The target is a GntR family transcriptional regulator from Bacillota.

Target sequence: MEEQRVGSFRFLIDFSQPLYEQILNQVRSSIAKGEIEMGSKMPSVRDLAQELRMNPNTVMRAYQELERDGLTEKRRGLGTYVTSSSERIASFREQLAMTYIDQFLGQMSSLGLSWEDVQQYIRNRQDGDHEEGGEKA

Starting binder sequence: GEDEIKELIKSLESLREFVESEYEYAKENGGSPKKIKVYEGIIGTLTLLIDFLKDALKNGKKLSPEQLDIVKDIIDAIDDFLALVMALQ

Here is the predicted structure of the unmutated complex.
């Protein structure tokens, strides 16, 4: 993993793994987390490809998918910009959070660890706190 | 092997400690009830996973490479989800 900076964007790139998904997912995450301001200008395809040592077509594909997400938009003659719509970012953030929840709960289940087991741990912690705080009182 | 399971437990324990700190801060500083409930859920999930791995070590169980990868993927997904939760008001 190597840290790469391009303008205000920071990337952690593992060059032994597919680069398209890393770029796409890290930009998605940075925008969803608010680490990149709304309305910010994206680096040009050429600049990003050069700094990250990537094929320009790969960067272009990632930018196209960001536009399909609603996270970026082209401005004629000026380049690509992060959307100024807080609604679009909030909608994508919610969508991404649901994806992560489905992922870890589904994978917990494949290990035999159910949501009911998680809830039991939460109940036990609450009961233990209750008993410690109120048992003798 | 056993070393890999121990490293995963260390990672999970560190993450749980961090989330517990965020949970207590939120409780003391007027954090939203929804955010507090999410932190509780994450803490419970991490605790269950830690106990699963510790039980495997104690009983000399070998986890398959697939099971170890699943644990790593769970950690990554929880990290990503946590980062989004922390970005919320």
């Amino acid at each position: 993993m190597e840290e790469q900076r391009v303008g205000s964007f920071r990337f952690l790139i593992d060059f032994s793994q597919p680069l398209y998904e890393q770029i796409l997912n890290q930009v998605r995450s940075s925008i969803a987390k608010g680490e990149i301001e709304m309305g910010s200008k994206m680096p040009s395809v050429r600049d990003l490809a050069q700094e990250l040592r990537m094929n320009p077509n790969t960067v272009m594909r990632a930018y196209q998918e960001l536009e399909r997400d609603g996270l970026t938009e082209k401005r004629r003659g000026l380049g690509t910009y992060v959307t100024s719509s807080s609604e679009r970012i909030a909608s994508f953030r919610e969508q991404l959070a649901m994806t992560y929840i489905d992922q870890f709960l589904g994978q917990m289940s494949s290990l035999g660890l159910s949501w009911e087991d998680v809830q039991q741990y939460i109940r036990n912690r609450q009961d233990g706190d209750h008993e410690e705080g109120g048992e003798k009182a | 092997g056993e070393d890999e399971i121990k490293e995963l437990i260390k990672s999970l324990e560190s993450l749980r400690e961090f989330v517990e700190s965020e949970y207590e801060y939120a409780k003391e500083n007027g954090g939203s009830p929804k955010k507090i409930k999410v932190y509780e859920g994450i803490i419970g999930t991490l605790t269950l996973l830690i106990d699963f791995l510790k039980d495997a070590l104690k009983n000399g169980k070998k986890l398959s490479p697939e099971q170890l990868d699943i644990v790593k993927d769970i950690i990554d997904a929880i990290d990503d989800f946590l980062a989004l939760v922390m970005a919320l008001q």

All structures and binding effects described here are computed predictions, and none has been measured.

## Mutant 1: I74V

I74V is predicted to destabilize the complex. In the starting design, our first baseline, Ile74 on binder helix 3 rests against the target's Gln107 and Met108. Valine is a methyl group shorter and may fill that space less well, though the mutant has no reliable pose in which to check.

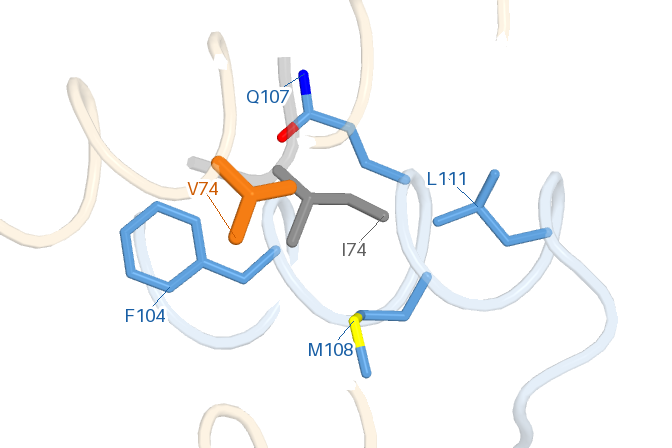
I74V near the target's Gln107 and Met108, with the old side chain in gray, the new one in orange and target residues in blue. The close-ups each come from a single predicted structure, whose polar contacts are dashed; the text follows the consensus of the predictions, so the two can differ.

## Mutant 2: I70V, I74L and F81N

Together, I70V, I74L and F81N are predicted to destabilize the complex severely, leaving its arrangement uncertain. Along binder helix 3, Ile70 and Ile74 cover the target's Gln107, Met108 and Leu111, while Phe81 lies against its Ala97, Tyr100, Ile101 and Phe104. Swapping that ring for a small polar asparagine is a plausible cause, but the edits cannot be separated.

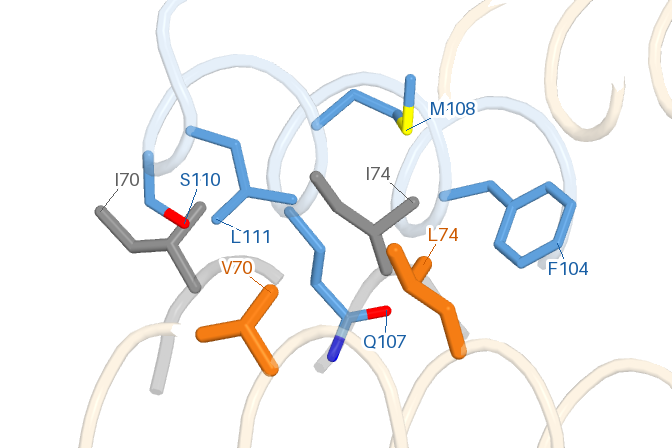
I70V and I74L beside the target's Gln107, Met108 and Leu111.

## Mutant 3: G44R and L48R

A large predicted destabilization follows G44R and L48R. On binder helix 2, Gly44 grazes the target's Val118, Tyr121 and Ile122, and Leu48 nestles against its Leu113, Asp117 and Val118. No dependable pose emerges, perhaps because this mostly nonpolar surface cannot accommodate long, charged arginines.

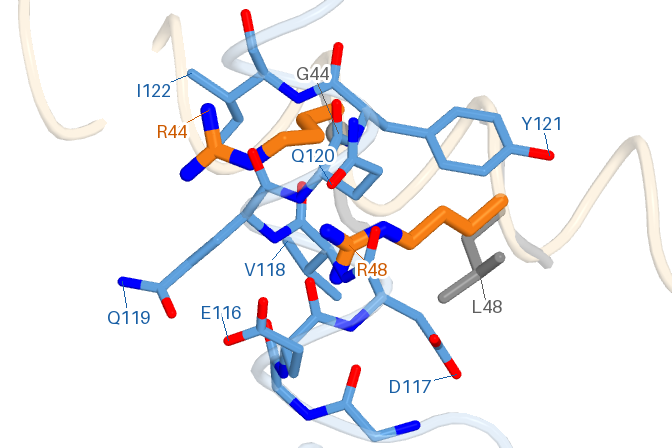
G44R and L48R, laid onto the baseline pose, near the target's Asp117, Val118, Tyr121 and Ile122.

## Mutant 4: Y23R and F52P

Y23R with F52P is predicted to destabilize the complex sharply. Tyr23, on binder helix 1, only brushes the target's Arg125, while Phe52 on helix 2 covers its Leu111 and Leu113. Arginine could repel Arg125, and proline both removes the ring and tends to break helices. Either might explain why the binder cannot be placed with confidence.

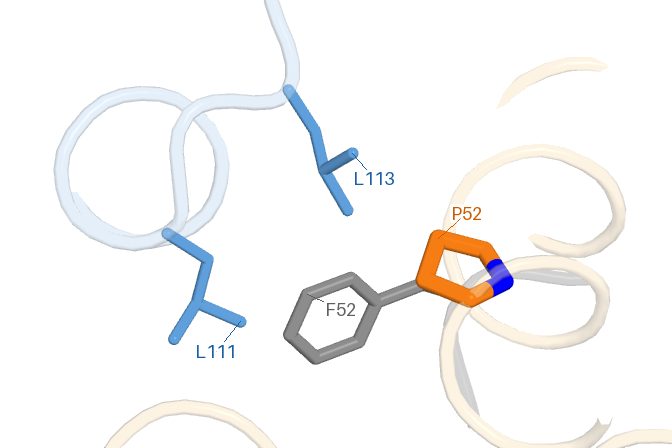
F52P, laid onto the baseline pose, by the target's Leu111 and Leu113.

## Mutant 5: F52K and A77V

The complex is predicted to be far less stable with F52K and A77V. Lysine brings a charge to the target's Leu111 and Leu113, where the binder had a nonpolar ring. On helix 3, valine adds bulk where Ala77 meets the target's Phe104. The charge seems the likelier problem, but the pose is unresolved and neither edit is tested alone.

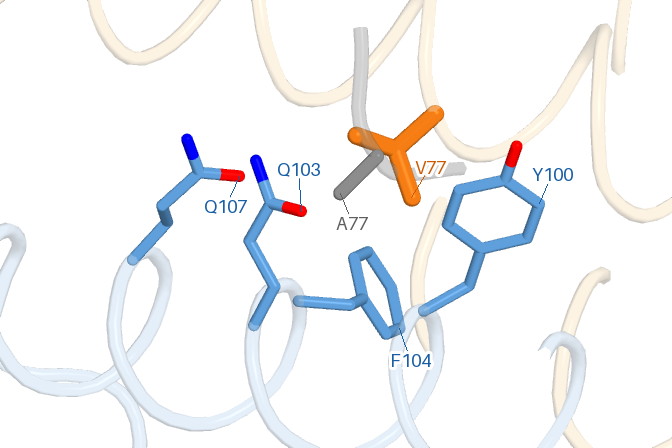
A77V among the target's Tyr100, Gln103, Phe104 and Gln107.

## Mutant 6: V71Y

V71Y alone is predicted to destabilize the complex greatly. Val71, on binder helix 3, has only a glancing contact with the target's Leu111, and the mutant yields no trustworthy pose. A light contact need not mean spare room: tyrosine may crowd the target or the binder's own helices.

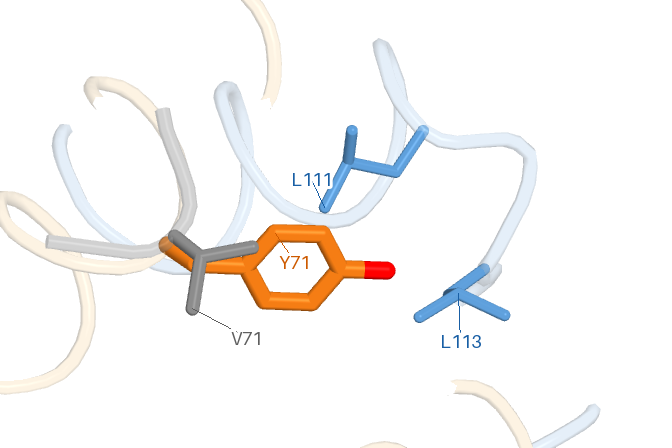
V71Y, laid onto the baseline pose, near the target's Leu111 and Leu113.

## Mutant 7: G41I and A77T

G41I and A77T are predicted to stabilize the complex. Gly41, on binder helix 2, hardly reaches the target's Val118 and Ile122, whereas isoleucine packs against its Phe104, Trp115 and Ile122. Thr77 keeps alanine's contact with Phe104 and adds hydrogen bonds to the target's Gln103 and Gln107. The binder's Lys34 also gains a salt bridge to the target's Glu94.

Both edits make chemical sense, one filling nonpolar space and the other offering a hydroxyl to nearby amides, so the credit stays with the pair. This mutant becomes the baseline.

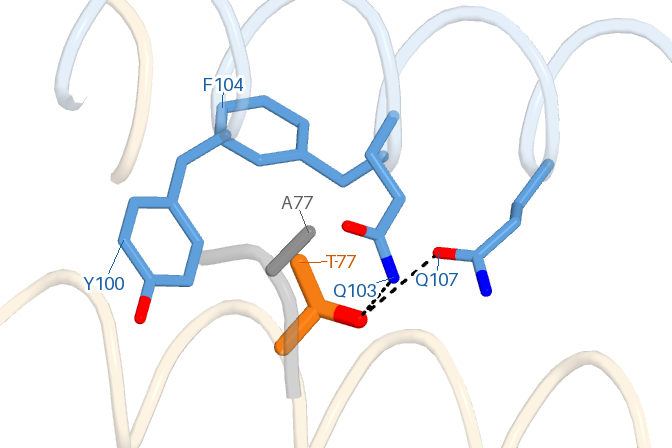
A77T with the target's Gln103, Phe104 and Gln107.

## Mutant 8: K34N

The single edit K34N is predicted to stabilize the complex further. On binder helix 2, Lys34 gives up its salt bridge with the target's Glu94, which asparagine only skims. Elsewhere, the binder's Asp80 gains a salt bridge and a backbone hydrogen bond with the target's Lys33, plus a hydrogen bond to its Tyr100. The shorter side chain may let the binder settle into these interactions. K34N joins the baseline.

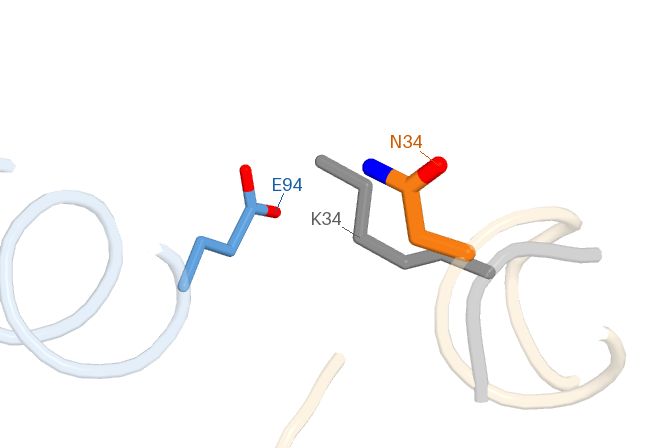
K34N next to the target's Glu94.

## Mutant 9: F52Y

F52Y leaves the predicted stability essentially unchanged. Tyrosine covers the target's Leu111 and Leu113 just as phenylalanine does, and its hydroxyl finds no hydrogen-bond partner on the target. Some extra packing appears along binder helix 2 without a clear benefit, so the baseline keeps Phe52.

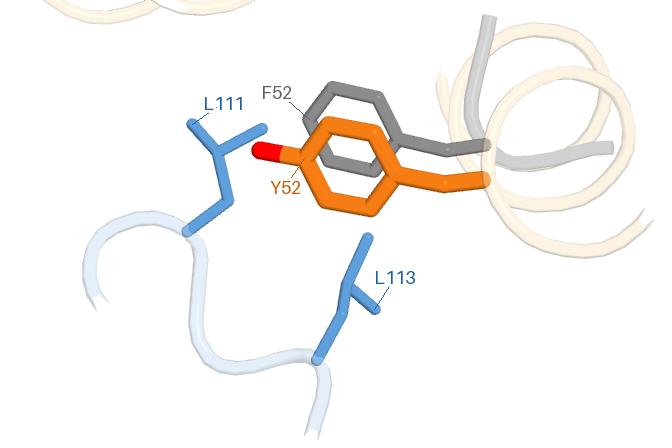
F52Y against the target's Leu111 and Leu113.

## Mutant 10: L48F, L49M and L84M

Combining L48F, L49M and L84M is predicted to destabilize the complex badly, and no convincing pose remains. In the baseline, the binder's Leu48 meets the target's Asp117 and Val118, and Leu49 meets its Met108. Leu84, on binder helix 3, sits among the target's Ala32, Lys33, Arg93, Leu96, Ala97 and Tyr100. All the replacements are nonpolar, which suggests that shape matters somewhere in this set.

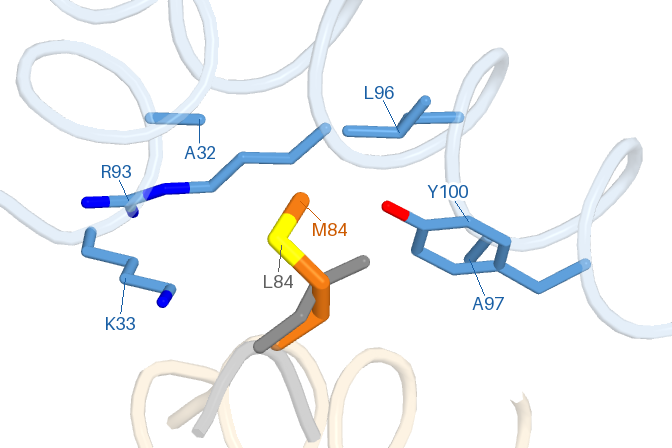
L84M amid the target's Ala32, Lys33, Arg93, Leu96, Ala97 and Tyr100.

## Mutant 11: D73A

With D73A, the prediction is a less stable complex. Aspartate and alanine at this spot on binder helix 3 both make only faint contact with the target's Gln107. Farther away, the binder's Ile41 loses its packing on the target's Ile101. The local contacts do not explain the result.

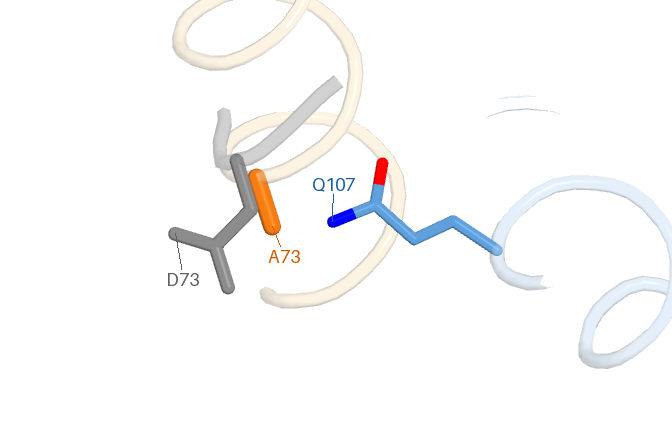
D73A near the target's Gln107.

## Mutant 12: L48F, A83L and L84I

L48F, A83L and L84I are predicted to destabilize the complex substantially. The binder's Phe48 reaches more of the target than leucine did, adding Met108, Leu113 and Tyr121, and Leu83 keeps alanine's contact with the target's Lys33. However, Ile84 loses the target's Ala32, Ala97 and Tyr100, and the binder's Ile41 comes away from Phe104 and Trp115. Gains at one site may be costing the fit at others, though no single edit can be blamed.

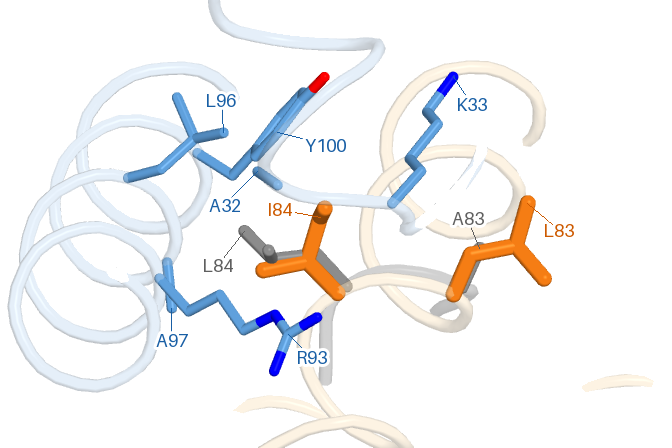
A83L and L84I by the target's Lys33, Arg93, Leu96 and Tyr100.

## Mutant 13: L88I

L88I is predicted to destabilize the complex. Leu88, in the loop at the binder's tail, leans on the target's Arg93 and Glu94, while isoleucine just grazes Arg93. The binder's Asp80 also loses its polar links to the target's Lys33 and Tyr100. Branching closer to the backbone may shift this end of the binder enough to break them.

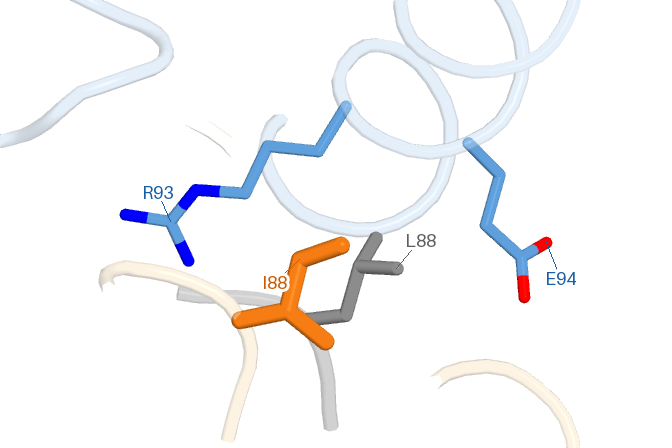
L88I beside the target's Arg93 and Glu94.

## Mutant 14: F52Y, I74V and L88M

F52Y, I74V and L88M together are predicted to stabilize the complex. The binder's Tyr52 stays on the target's Leu111 and Leu113, Val74 stays on its Gln107 and Met108, and Met88 retains only a light touch on its Glu94. The new packing lies along binder helix 2, where Ile42, Ile43 and Leu48 meet the target's Phe104, Arg125 and Leu113, respectively.

Alone, F52Y was neutral, and I74V was unfavorable in the starting design. An edit's effect may therefore depend on its surroundings, and Met88 is never tested separately. All three enter the baseline.

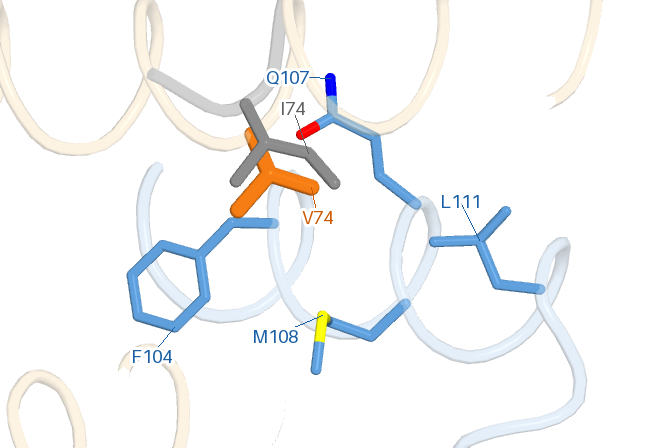
I74V with the target's Phe104, Gln107, Met108 and Leu111.

## Mutant 15: E24Q, G44A and D73N

Predicted stability holds about level with E24Q, G44A and D73N. The binder's Ala44 packs against the target's Val118, Tyr121 and Ile122, which glycine scarcely reached. On helix 1, Gln24 drops glutamate's slight contact with the target's Arg125, while Asn73 still skims its Gln107. The binder's Ile42, Ile43 and Leu48 lose their recently gained contacts, possibly offsetting the new packing. The baseline stands.

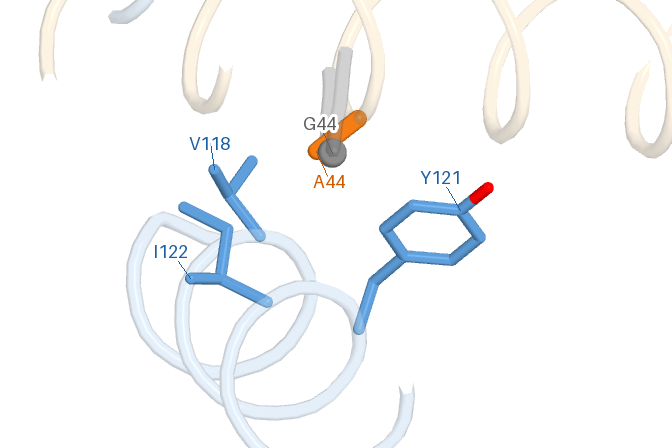
G44A facing the target's Val118, Tyr121 and Ile122.

## Mutant 16: E20D, E40N and L49V

E20D, E40N and L49V bring a steep predicted destabilization. Asp20, on binder helix 1, preserves the salt bridge to the target's Arg125, and Asn40 on helix 2 sits closer to its Ile122 than glutamate did. The shorter Val49 loses the target's Met108, while the binder's Ile41 and Thr45 both lose its Phe104. Loosening of this nonpolar center is a likely cause, although it cannot be traced to one edit.

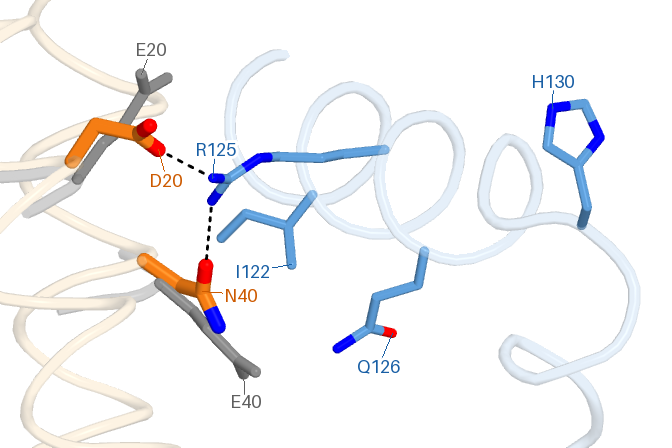
E20D and E40N near the target's Ile122, Arg125 and Gln126.

## Mutant 17: T45A and F81L

T45A with F81L is predicted to neither stabilize nor destabilize the complex appreciably. On binder helix 2, Ala45 keeps threonine's contacts with the target's Phe104 and Met108 and adds Val118. Leu81 meets the same target residues as phenylalanine, suggesting that a ring is not essential there. Packing elsewhere is both gained and lost, and neither edit is kept.

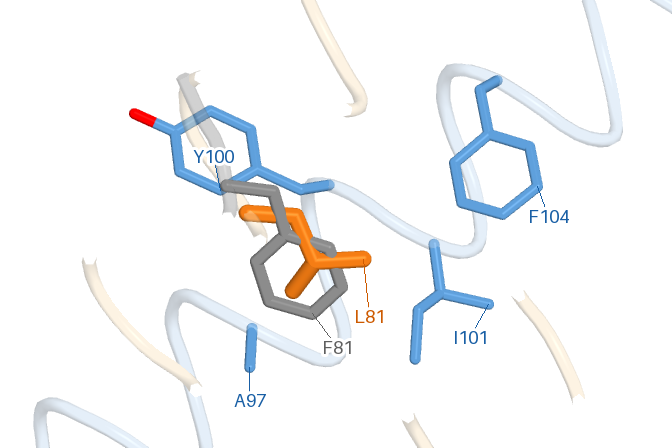
F81L against the target's Ala97, Tyr100, Ile101 and Phe104.

## Mutant 18: I78L

The swap I78L is predicted to destabilize the complex. Both side chains reach from binder helix 3 to the target's Phe104. With leucine, though, the binder's Ile41, Asp51 and Val74 lose their packing on the target's Phe104, Tyr121 and Met108, respectively. Isoleucine's shape may help hold helices 2 and 3 in place.

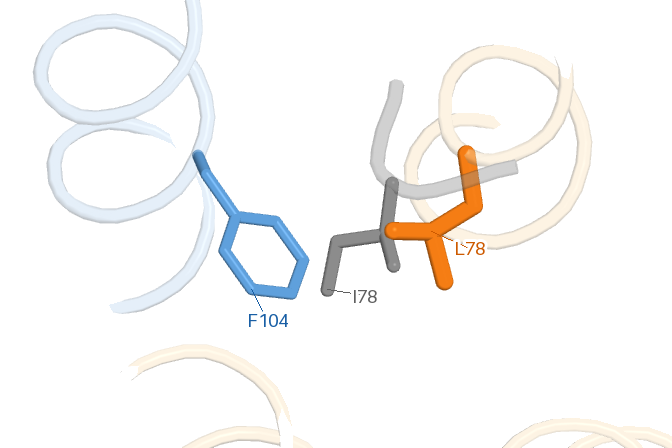
I78L next to the target's Phe104.

## Mutant 19: Q67F and A83K

Q67F and A83K are predicted to destabilize the complex heavily, with no credible pose. Toward opposite ends of binder helix 3, Gln67 rests on the target's Leu111 and Ala83 on its Lys33. Phenylalanine may be too bulky for the first site, and lysine would put like charges together at the second.

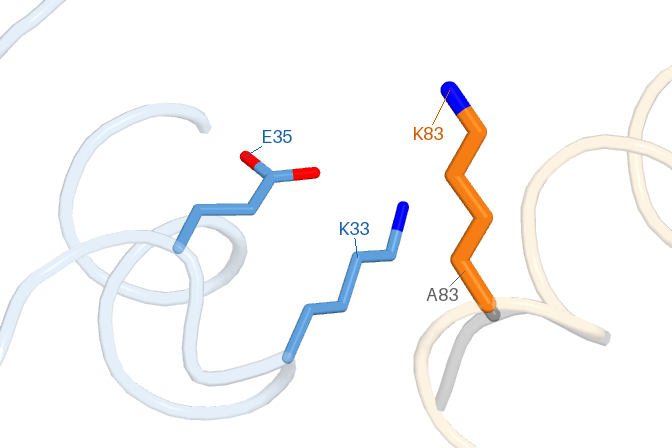
A83K, laid onto the baseline pose, near the target's Lys33 and Glu35.

## The final design

Mutant 14 is the best design overall, carrying K34N, G41I, F52Y, I74V, A77T and L88M. Its complex is predicted to be far more stable than the starting one, and its interface is modelled with confidence.

Final binder sequence: GEDEIKELIKSLESLREFVESEYEYAKENGGSPNKIKVYEIIIGTLTLLIDYLKDALKNGKKLSPEQLDIVKDVIDTIDDFLALVMAMQ

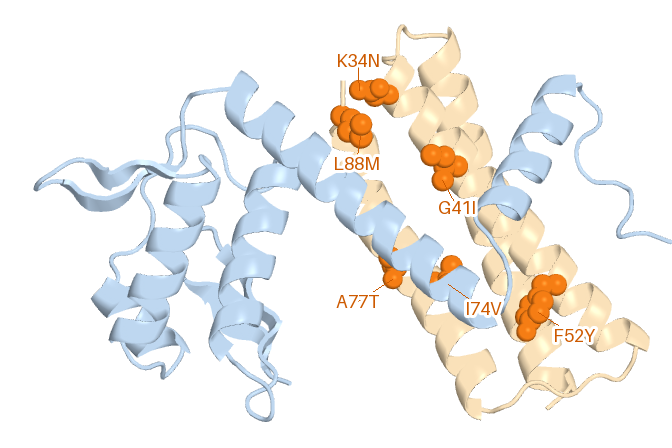
The whole final complex, with the target in pale blue, the binder in pale orange and side chains that differ from the start as orange spheres.

## What this target wants

The predictions favor close nonpolar packing from binder helices 2 and 3, centered on the target's Phe104 and Met108. The binder supplies Ile41, Ile42, Thr45, Leu49, Val74, Ile78 and Phe81 here, with alanine at 45 and leucine at 81 tolerated as a pair. On one side, the binder's Leu48 and an aromatic ring at 52 cover the target's Leu111 to Val118 stretch. On the other, its Leu84 fits among the target's Ala32, Leu96, Ala97 and Tyr100.

Around that core, the favored design has well-matched polar groups. The binder's Thr77 hydrogen-bonds to the target's Gln103 and Gln107, Asp80 engages its Lys33 and Tyr100, and Glu20 pairs with its Arg125. At binder position 34, near the target's Glu94, asparagine is preferred over lysine.

The predictions disfavor tyrosine at binder position 71, alanine at 73, leucine at 78 and isoleucine at 88. From combined edits, they also argue more tentatively against positive charges at 44, 48, 52 and 83, proline at 52, a small polar residue at 81, and reshaping the leucines at 48, 49 and 84.